# Reading the interface between a minibinder and a carboxymuconolactone decarboxylase family protein

An arginine on one of the target's helices, surrounded by small and nonpolar neighbors, offered a binder both a charged tip and a long aliphatic stem. The target was a carboxymuconolactone decarboxylase family protein from Bacillota, possibly a single domain of it, and the binder was a helical minibinder of 87 residues. All structures and outcomes here were computed, and none was measured.

Target sequence: YGERIHQMRAAAPANQKHLQDDLSAFCFGDIYTRGTLDLKTREMITIAAIGALGTGDAQFKSHVRGTLAAGASQDEVIGVITTMNPYMGFPRTLNCLRIANEVFQGK

Starting binder sequence: NKKEFKRRRKMIIRFSQEAADWFEKNGYTEEAEEMRFLKEKAKEKPDEAGIKIFEFLMELLVSDKLSDKDANDIAKILRRMRAAYKQ

In the starting model, binder helices 3 and 4 lay against that arginine, target Arg65, and the surface around target Phe28, while helix 2 reached toward the target's N terminus. Each mutant was made from the working design, the best one so far, and compared with it. Substitutions always refer to the binder.

## Mutant 1: p.Leu61Asn

Leu61, on binder helix 3, packed against target Arg65. With asparagine in its place, the design ranked far lower and was set aside. The complex could no longer be modelled with confidence, so the new contacts were unknown. A short polar amide was probably a poor substitute for leucine against the arginine's stem.

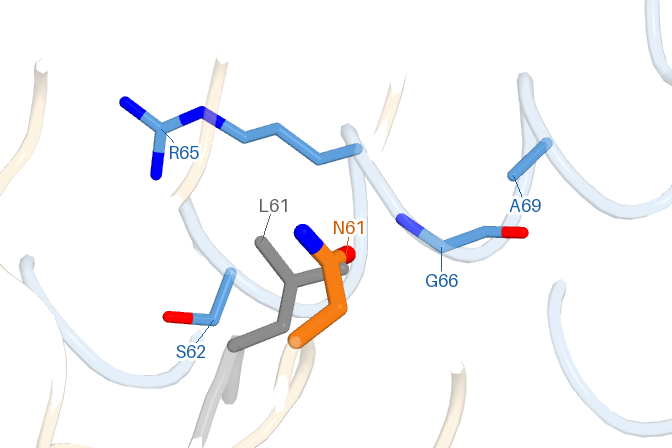
The p.Leu61Asn substitution near target Ser62, Arg65, Gly66 and Ala69, with the old side chain gray, the new one orange and target residues blue. Only one of the repeated predictions is pictured each time, with dashes for its possible hydrogen bonds; the text follows the consensus of the predictions, so the two can differ.

## Mutant 2: p.Val62Thr

The neighboring binder residue, Val62, rested on target His63. The calculation was indifferent to threonine here, and the working design stood. Thr62 kept the contact, probably because threonine has nearly the same branched shape as valine. Elsewhere, binder Glu55 lost its salt bridge to target Arg34 at no apparent cost.

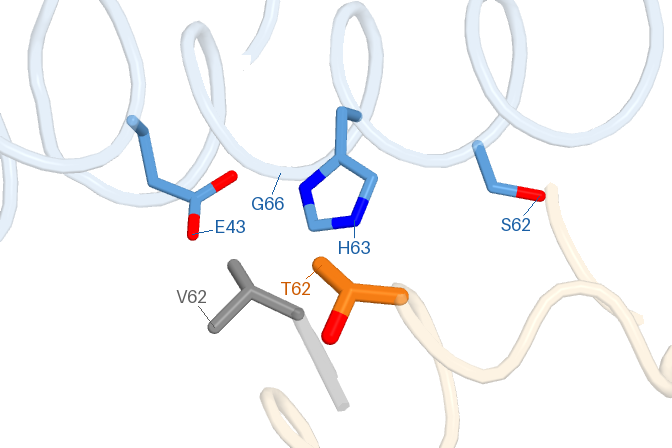
The p.Val62Thr substitution beside target Glu43, Ser62, His63 and Gly66.

## Mutant 3: p.Glu55Ala, p.Val62Thr, p.Tyr85Phe

Alongside the same threonine, this mutant changed Glu55, which touched target Tyr32 and paired with Arg34, and helix 4's Tyr85, which lay on target Phe26, Cys27, Phe28 and Ile31. It ranked about level and was not kept.

The binder shifted: Ala55 made no lasting contact, Thr62 stayed on target His63, and Phe85 retained only target Phe26. The lost contacts apparently contributed little, although opposing effects could have cancelled.

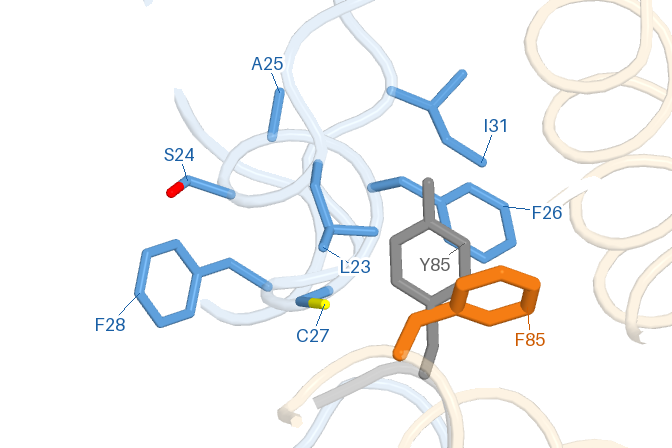
The p.Tyr85Phe substitution with target Leu23 through Phe28 and Ile31.

## Mutant 4: p.Glu34Tyr, p.Phe37Leu, p.Arg82Val

On binder helix 2, Glu34 packed on target Ile5, hydrogen-bonded to His6 and formed a salt bridge with Arg9, while Phe37 leaned on target His6. On helix 4, Arg82 touched target Gly29 and Ala70. The calculation strongly disfavored replacing them together, and the mutant was dropped.

In the altered pose, Tyr34 only grazed target Arg9, Leu37 had no stable partner, and Val82 met target Tyr32. Losing the helix 2 contacts or the arginine's reach could each have mattered.

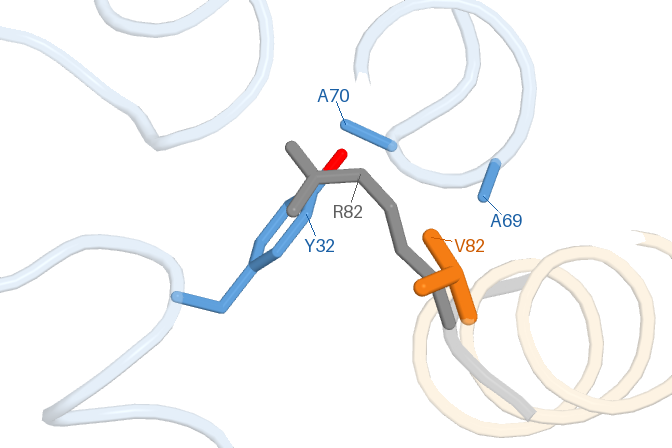
The p.Arg82Val substitution near target Tyr32, Ala69 and Ala70, with the old binder overlaid on the new pose.

## Mutant 5: p.Ala75Leu

Ala75, on binder helix 4, had no consistent contact with the target. The leucine version ranked far higher and became the working design.

Leu75 packed against target Arg65, Leu68 and Ala69. It probably filled a space that alanine was too short to reach, burying nonpolar surface while remaining well suited to a helix. The salt bridge from binder Glu55 to target Arg34 vanished again, further suggesting that it was dispensable.

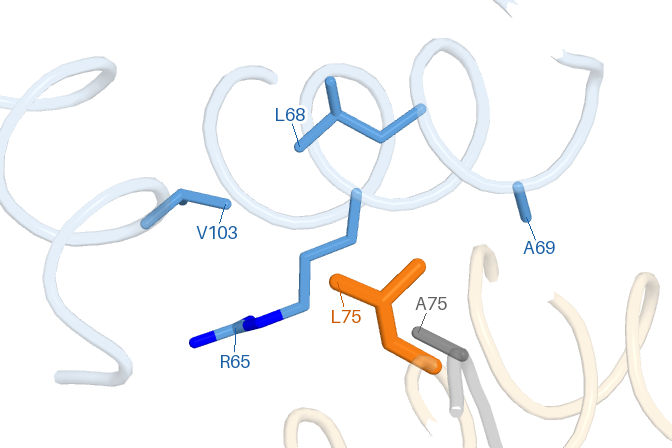
The p.Ala75Leu substitution among target Arg65, Leu68, Ala69 and Val103.

## Mutant 6: p.Asn72Trp

One helical turn away, binder Asn72 hydrogen-bonded to target Arg65 and to the backbone of Gly106, on which it also packed. Tryptophan was disfavored by the calculation, so asparagine stayed. Trp72 still touched target Gly106 but made neither hydrogen bond. The position seemed to reward a compact amide's polar geometry more than added surface.

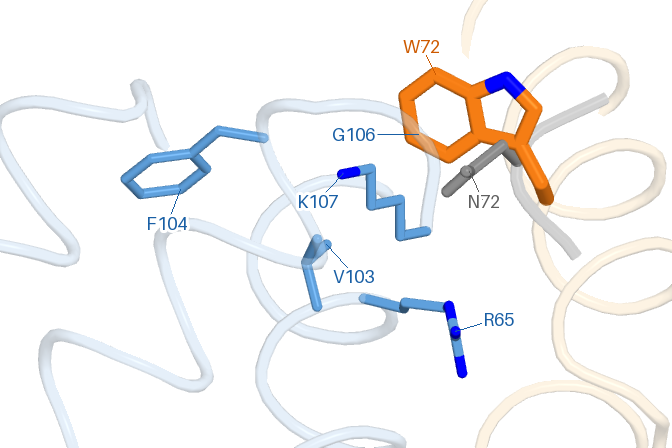
The p.Asn72Trp substitution with target Arg65, Val103, Phe104, Gly106 and Lys107.

## Mutant 7: p.Tyr85Phe

In the working design, binder Tyr85 packed on target Cys27 and Phe28. Removing its hydroxyl left the ranking essentially unchanged, and tyrosine was retained. Phe85 had no persistent contact, and binder Lys86 also left target Cys27. As in mutant 3, this end of helix 4 appeared to carry little of the interface.

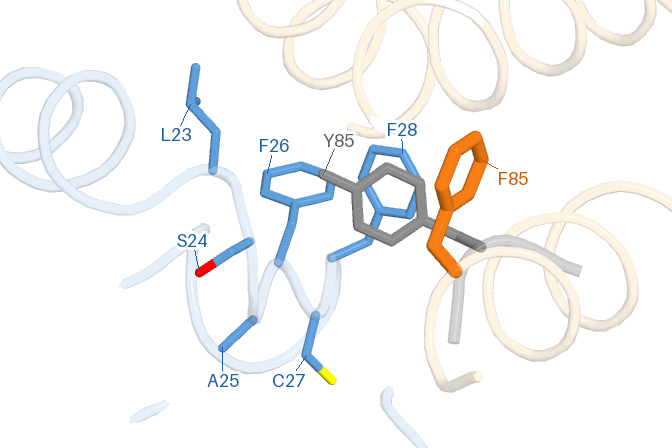
The p.Tyr85Phe substitution alongside target Leu23 through Phe28.

## Mutant 8: p.Ile51Val, p.Phe54Ile, p.Asn72Asp

On binder helix 3, Ile51 touched target Leu23 and Ile31, and Phe54 touched target Phe28 and Leu39. Asn72 held its hydrogen bonds to target Arg65 and Gly106. The combination ranked lower and was discarded.

The binder moved, leaving Val51 and Ile54 without steady contacts and parting its Met58 from target Glu43. Asp72 formed a salt bridge with target Arg65, packed on Gly106 and hydrogen-bonded to the Lys107 backbone. Reduced nonpolar packing may have outweighed the new charge pair, but the aspartate's own effect was not isolated.

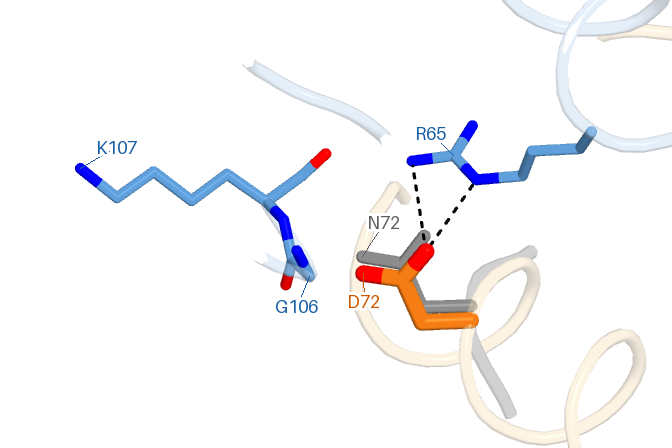
The p.Asn72Asp substitution near target Arg65, Gly106 and Lys107.

## Mutant 9: p.Glu31Met

Glu31, on binder helix 2, packed against and hydrogen-bonded to target Tyr1. Methionine was neither favored nor disfavored, and was not adopted. Met31 made no lasting contact. A bond to the end of a chain, which is often mobile, was probably worth little.

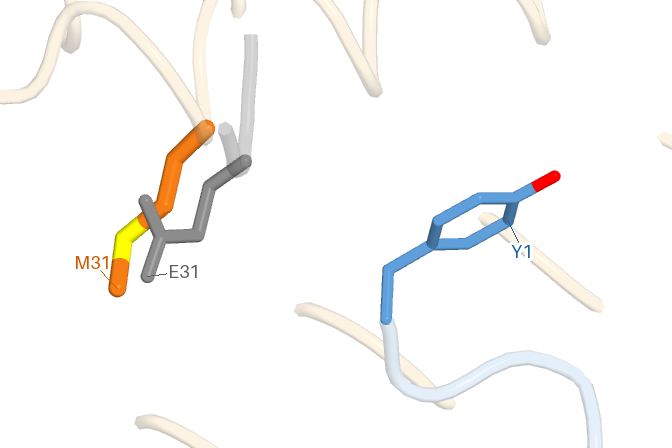
The p.Glu31Met substitution next to target Tyr1.

## Mutant 10: p.Asp47Glu

Asp47, on binder helix 3, had no regular partner on the target. Lengthening it to glutamate gave a similar rank, leaving the working design unchanged. Glu47 reached target Leu23, but a charged side chain against a peripheral leucine presumably added little.

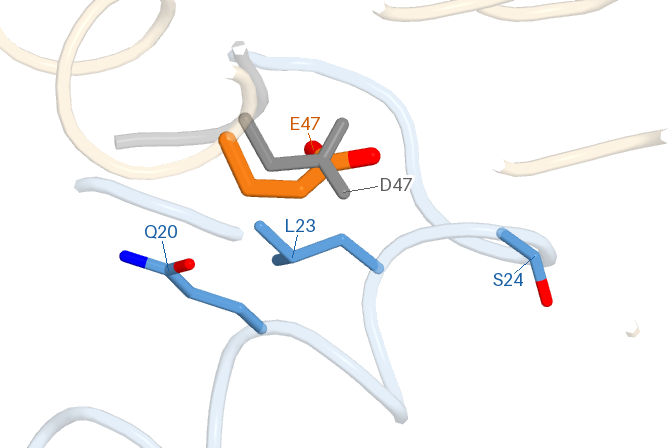
The p.Asp47Glu substitution near target Gln20, Leu23 and Ser24.

## Mutant 11: p.Asp68Trp

Asp68, on binder helix 4, formed salt bridges with target Lys61 and Arg65 and packed on Lys107. Tryptophan here was heavily disfavored by the calculation and went no further.

Trp68 lay against target Gly106 and Lys107, and binder Ser63 gained a backbone hydrogen bond to target Ser62, but the salt bridges were gone. This positively charged cluster likely needed a compact, negatively charged partner.

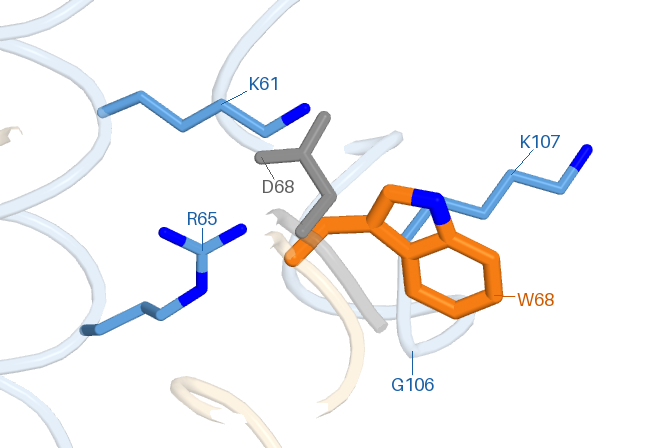
The p.Asp68Trp substitution among target Lys61, Arg65, Gly106 and Lys107.

## Mutant 12: p.Lys52Glu, p.Phe56Tyr, p.Val62Thr

On binder helix 3, neither Lys52 nor Phe56 steadily touched the target in the working design, while Val62 sat on target His63. This mutant ranked much the same and was not carried forward. Glu52 brushed target His6, Tyr56 packed on Ile5, and Thr62 preserved the His63 contact. Again, contacts near the target's N terminus seemed to matter little.

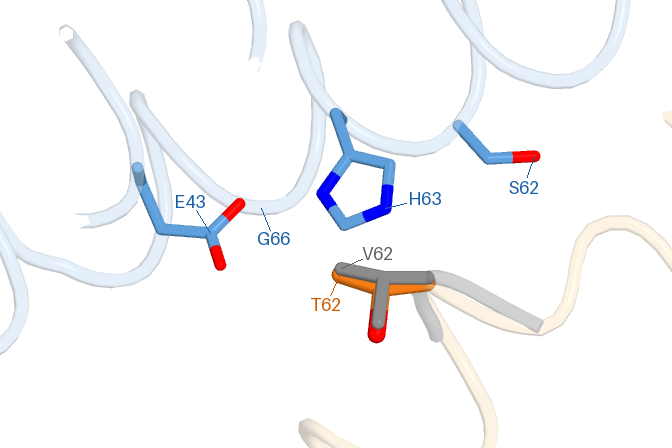
The p.Val62Thr substitution with target Glu43, Ser62, His63 and Gly66.

## Mutant 13: p.Lys52Leu, p.Phe56Gln, p.Arg82Trp

The same noncontacting pair changed along with binder Arg82, which now hydrogen-bonded to the backbone of target Ala70 and packed on Ala70 and Gly71. The result ranked far lower and was rejected.

Leu52 and Gln56 remained unengaged. Trp82 packed on target Tyr32, Ala70 and Gly71 without the hydrogen bond. As the pose changed, binder Phe54 left target Phe28, although binder Arg79 gained hydrogen bonds to the target backbone. Arginine may suit position 82 because it can reach carbonyls at the end of the target helix, but both of its replacements came with other substitutions.

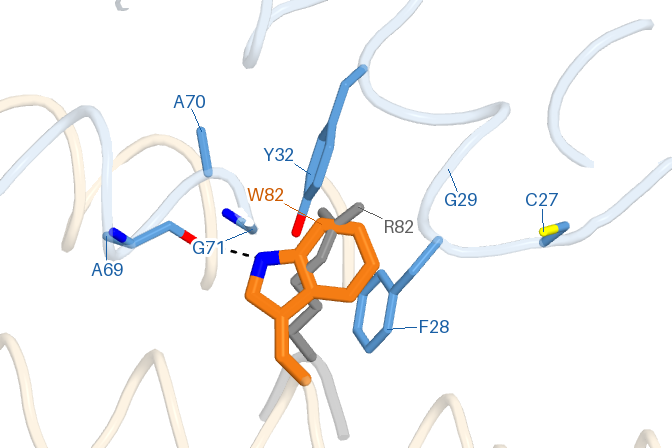
The p.Arg82Trp substitution with target Cys27, Phe28, Gly29, Tyr32, Ala69, Ala70 and Gly71.

## Mutant 14: p.Lys52Leu, p.Asp64Gly, p.Leu75Ser

Binder Lys52 had no stable contact, the loop residue Asp64 touched target Ala58, and Leu75 packed on target Arg65, Leu68 and Ala69. The calculation strongly disfavored this set, and the working design remained.

Leu52 found no partner, Gly64 skimmed target Ser62, and Ser75 scarcely reached target Arg65. The binder shifted, pulling its Met81 and Tyr85 off target Phe28. Given mutant 5, losing the leucine was the likeliest cause, though glycine may also have loosened the loop.

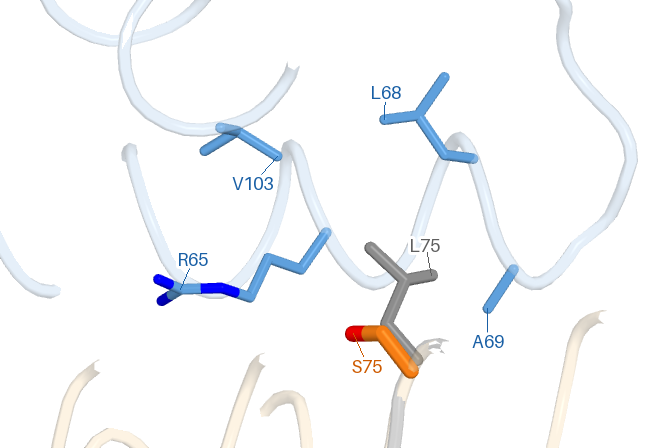
The p.Leu75Ser substitution facing target Arg65, Leu68, Ala69 and Val103.

## Mutant 15: p.Ile51Lys, p.Glu59Asp, p.Arg79Gln

Binder Ile51 packed on target Leu23 and Ile31, Glu59 on helix 3 had no steady contact, and Arg79 on helix 4 lightly touched target Leu68 and Ala69. The calculation favored this mutant, and all its substitutions entered the working design.

In the shifted pose, Lys51 had no lasting contact, Asp59 grazed target Phe28, and Gln79 grazed target Leu68. Binder Tyr85 and Lys86 left target Cys27. These contacts did not explain the gain, and no single substitution could be credited.

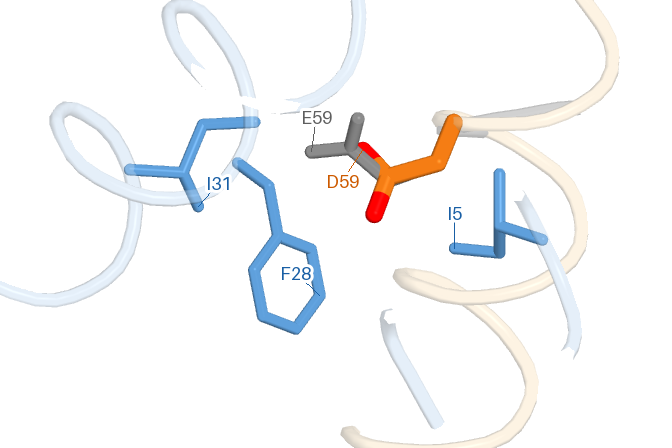
The p.Glu59Asp substitution near target Ile5, Phe28 and Ile31, with the old binder overlaid on the new pose.

## Mutant 16: p.Met58Gln, p.Asp64Thr, p.Leu78Tyr

Met58, on binder helix 3, packed on target Leu39, Glu43 and Gly66. Asp64 lay loosely by target Ala58, Gln59 and Ser62, and Leu78 on helix 4 rested on target Ala69. This combination ranked lower and was left behind.

Gln58 kept target Leu39 and hydrogen-bonded to the Gly66 backbone, Thr64 packed on target Gln59, and Tyr78 kept target Ala69 while hydrogen-bonding to Tyr32. However, the binder moved, its Phe54 lost target Leu39, and its Glu48 approached the like-charged target Asp21. The added hydrogen bonds perhaps could not offset poorer packing and repulsion.

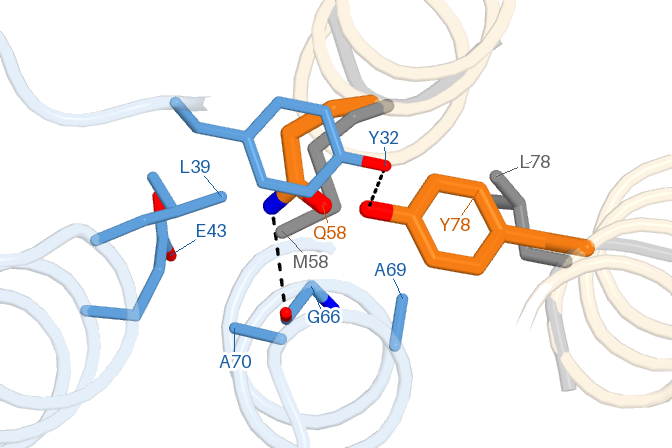
The p.Met58Gln and p.Leu78Tyr substitutions with target Tyr32, Leu39, Glu43, Gly66, Ala69 and Ala70, the old binder overlaid on the new pose.

## Mutant 17: p.Leu75Arg

Binder Leu75 still sat against target Arg65, Leu68 and Ala69. With arginine there, the design ranked far lower, so leucine stayed. Arg75 touched target Arg65 and Leu68 but not Ala69, and the accompanying shift separated binder Met58 from target Glu43. Length alone was evidently insufficient: a positive charge probably fitted poorly on a nonpolar patch beside another arginine.

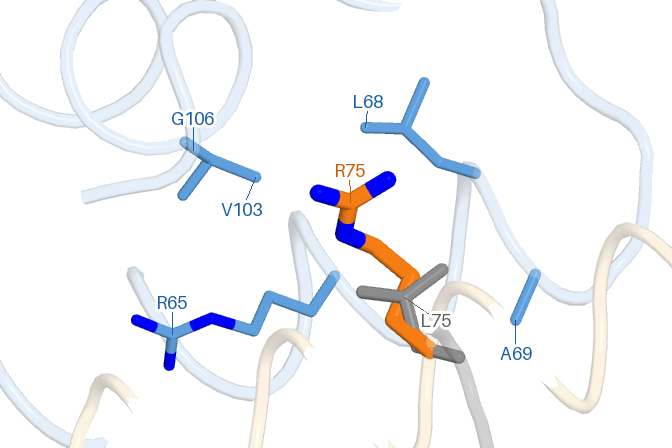
The p.Leu75Arg substitution with target Arg65, Leu68, Ala69, Val103 and Gly106.

## The final design and what the target wants

The best design was mutant 15, carrying p.Ile51Lys, p.Glu59Asp, p.Ala75Leu and p.Arg79Gln. It ranked far higher than the start, and its interface was predicted with confidence.

Final binder sequence: NKKEFKRRRKMIIRFSQEAADWFEKNGYTEEAEEMRFLKEKAKEKPDEAGKKIFEFLMDLLVSDKLSDKDANDILKILQRMRAAYKQ

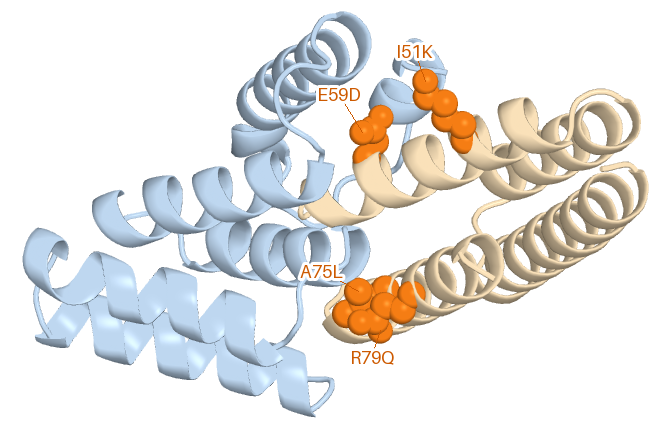
The final complex, with the target pale blue, the binder pale orange and the side chains that differ from the start as orange spheres.

The predictions favored a binder that surrounded target Arg65 with nonpolar packing and well-placed polar groups. Single substitutions supported leucine at binder position 61 against that arginine, leucine at 75 across target Arg65, Leu68 and Ala69, aspartate at 68 pairing with target Lys61 and Arg65, and asparagine at 72 linking target Arg65 to the Gly106 backbone.

Evidence from combined substitutions pointed less firmly to nonpolar Phe54 and Met58 near target Leu39, Leu78 on target Ala69, and Arg82 reaching the backbone of target Ala69 and Ala70. Binder position 62 accepted valine or threonine, while the changes at 31, 47 and 85 made little difference.

The calculation disfavored a short polar residue at binder position 61, a small or positively charged one at 75, and tryptophan in place of the polar contacts at 68 and 72.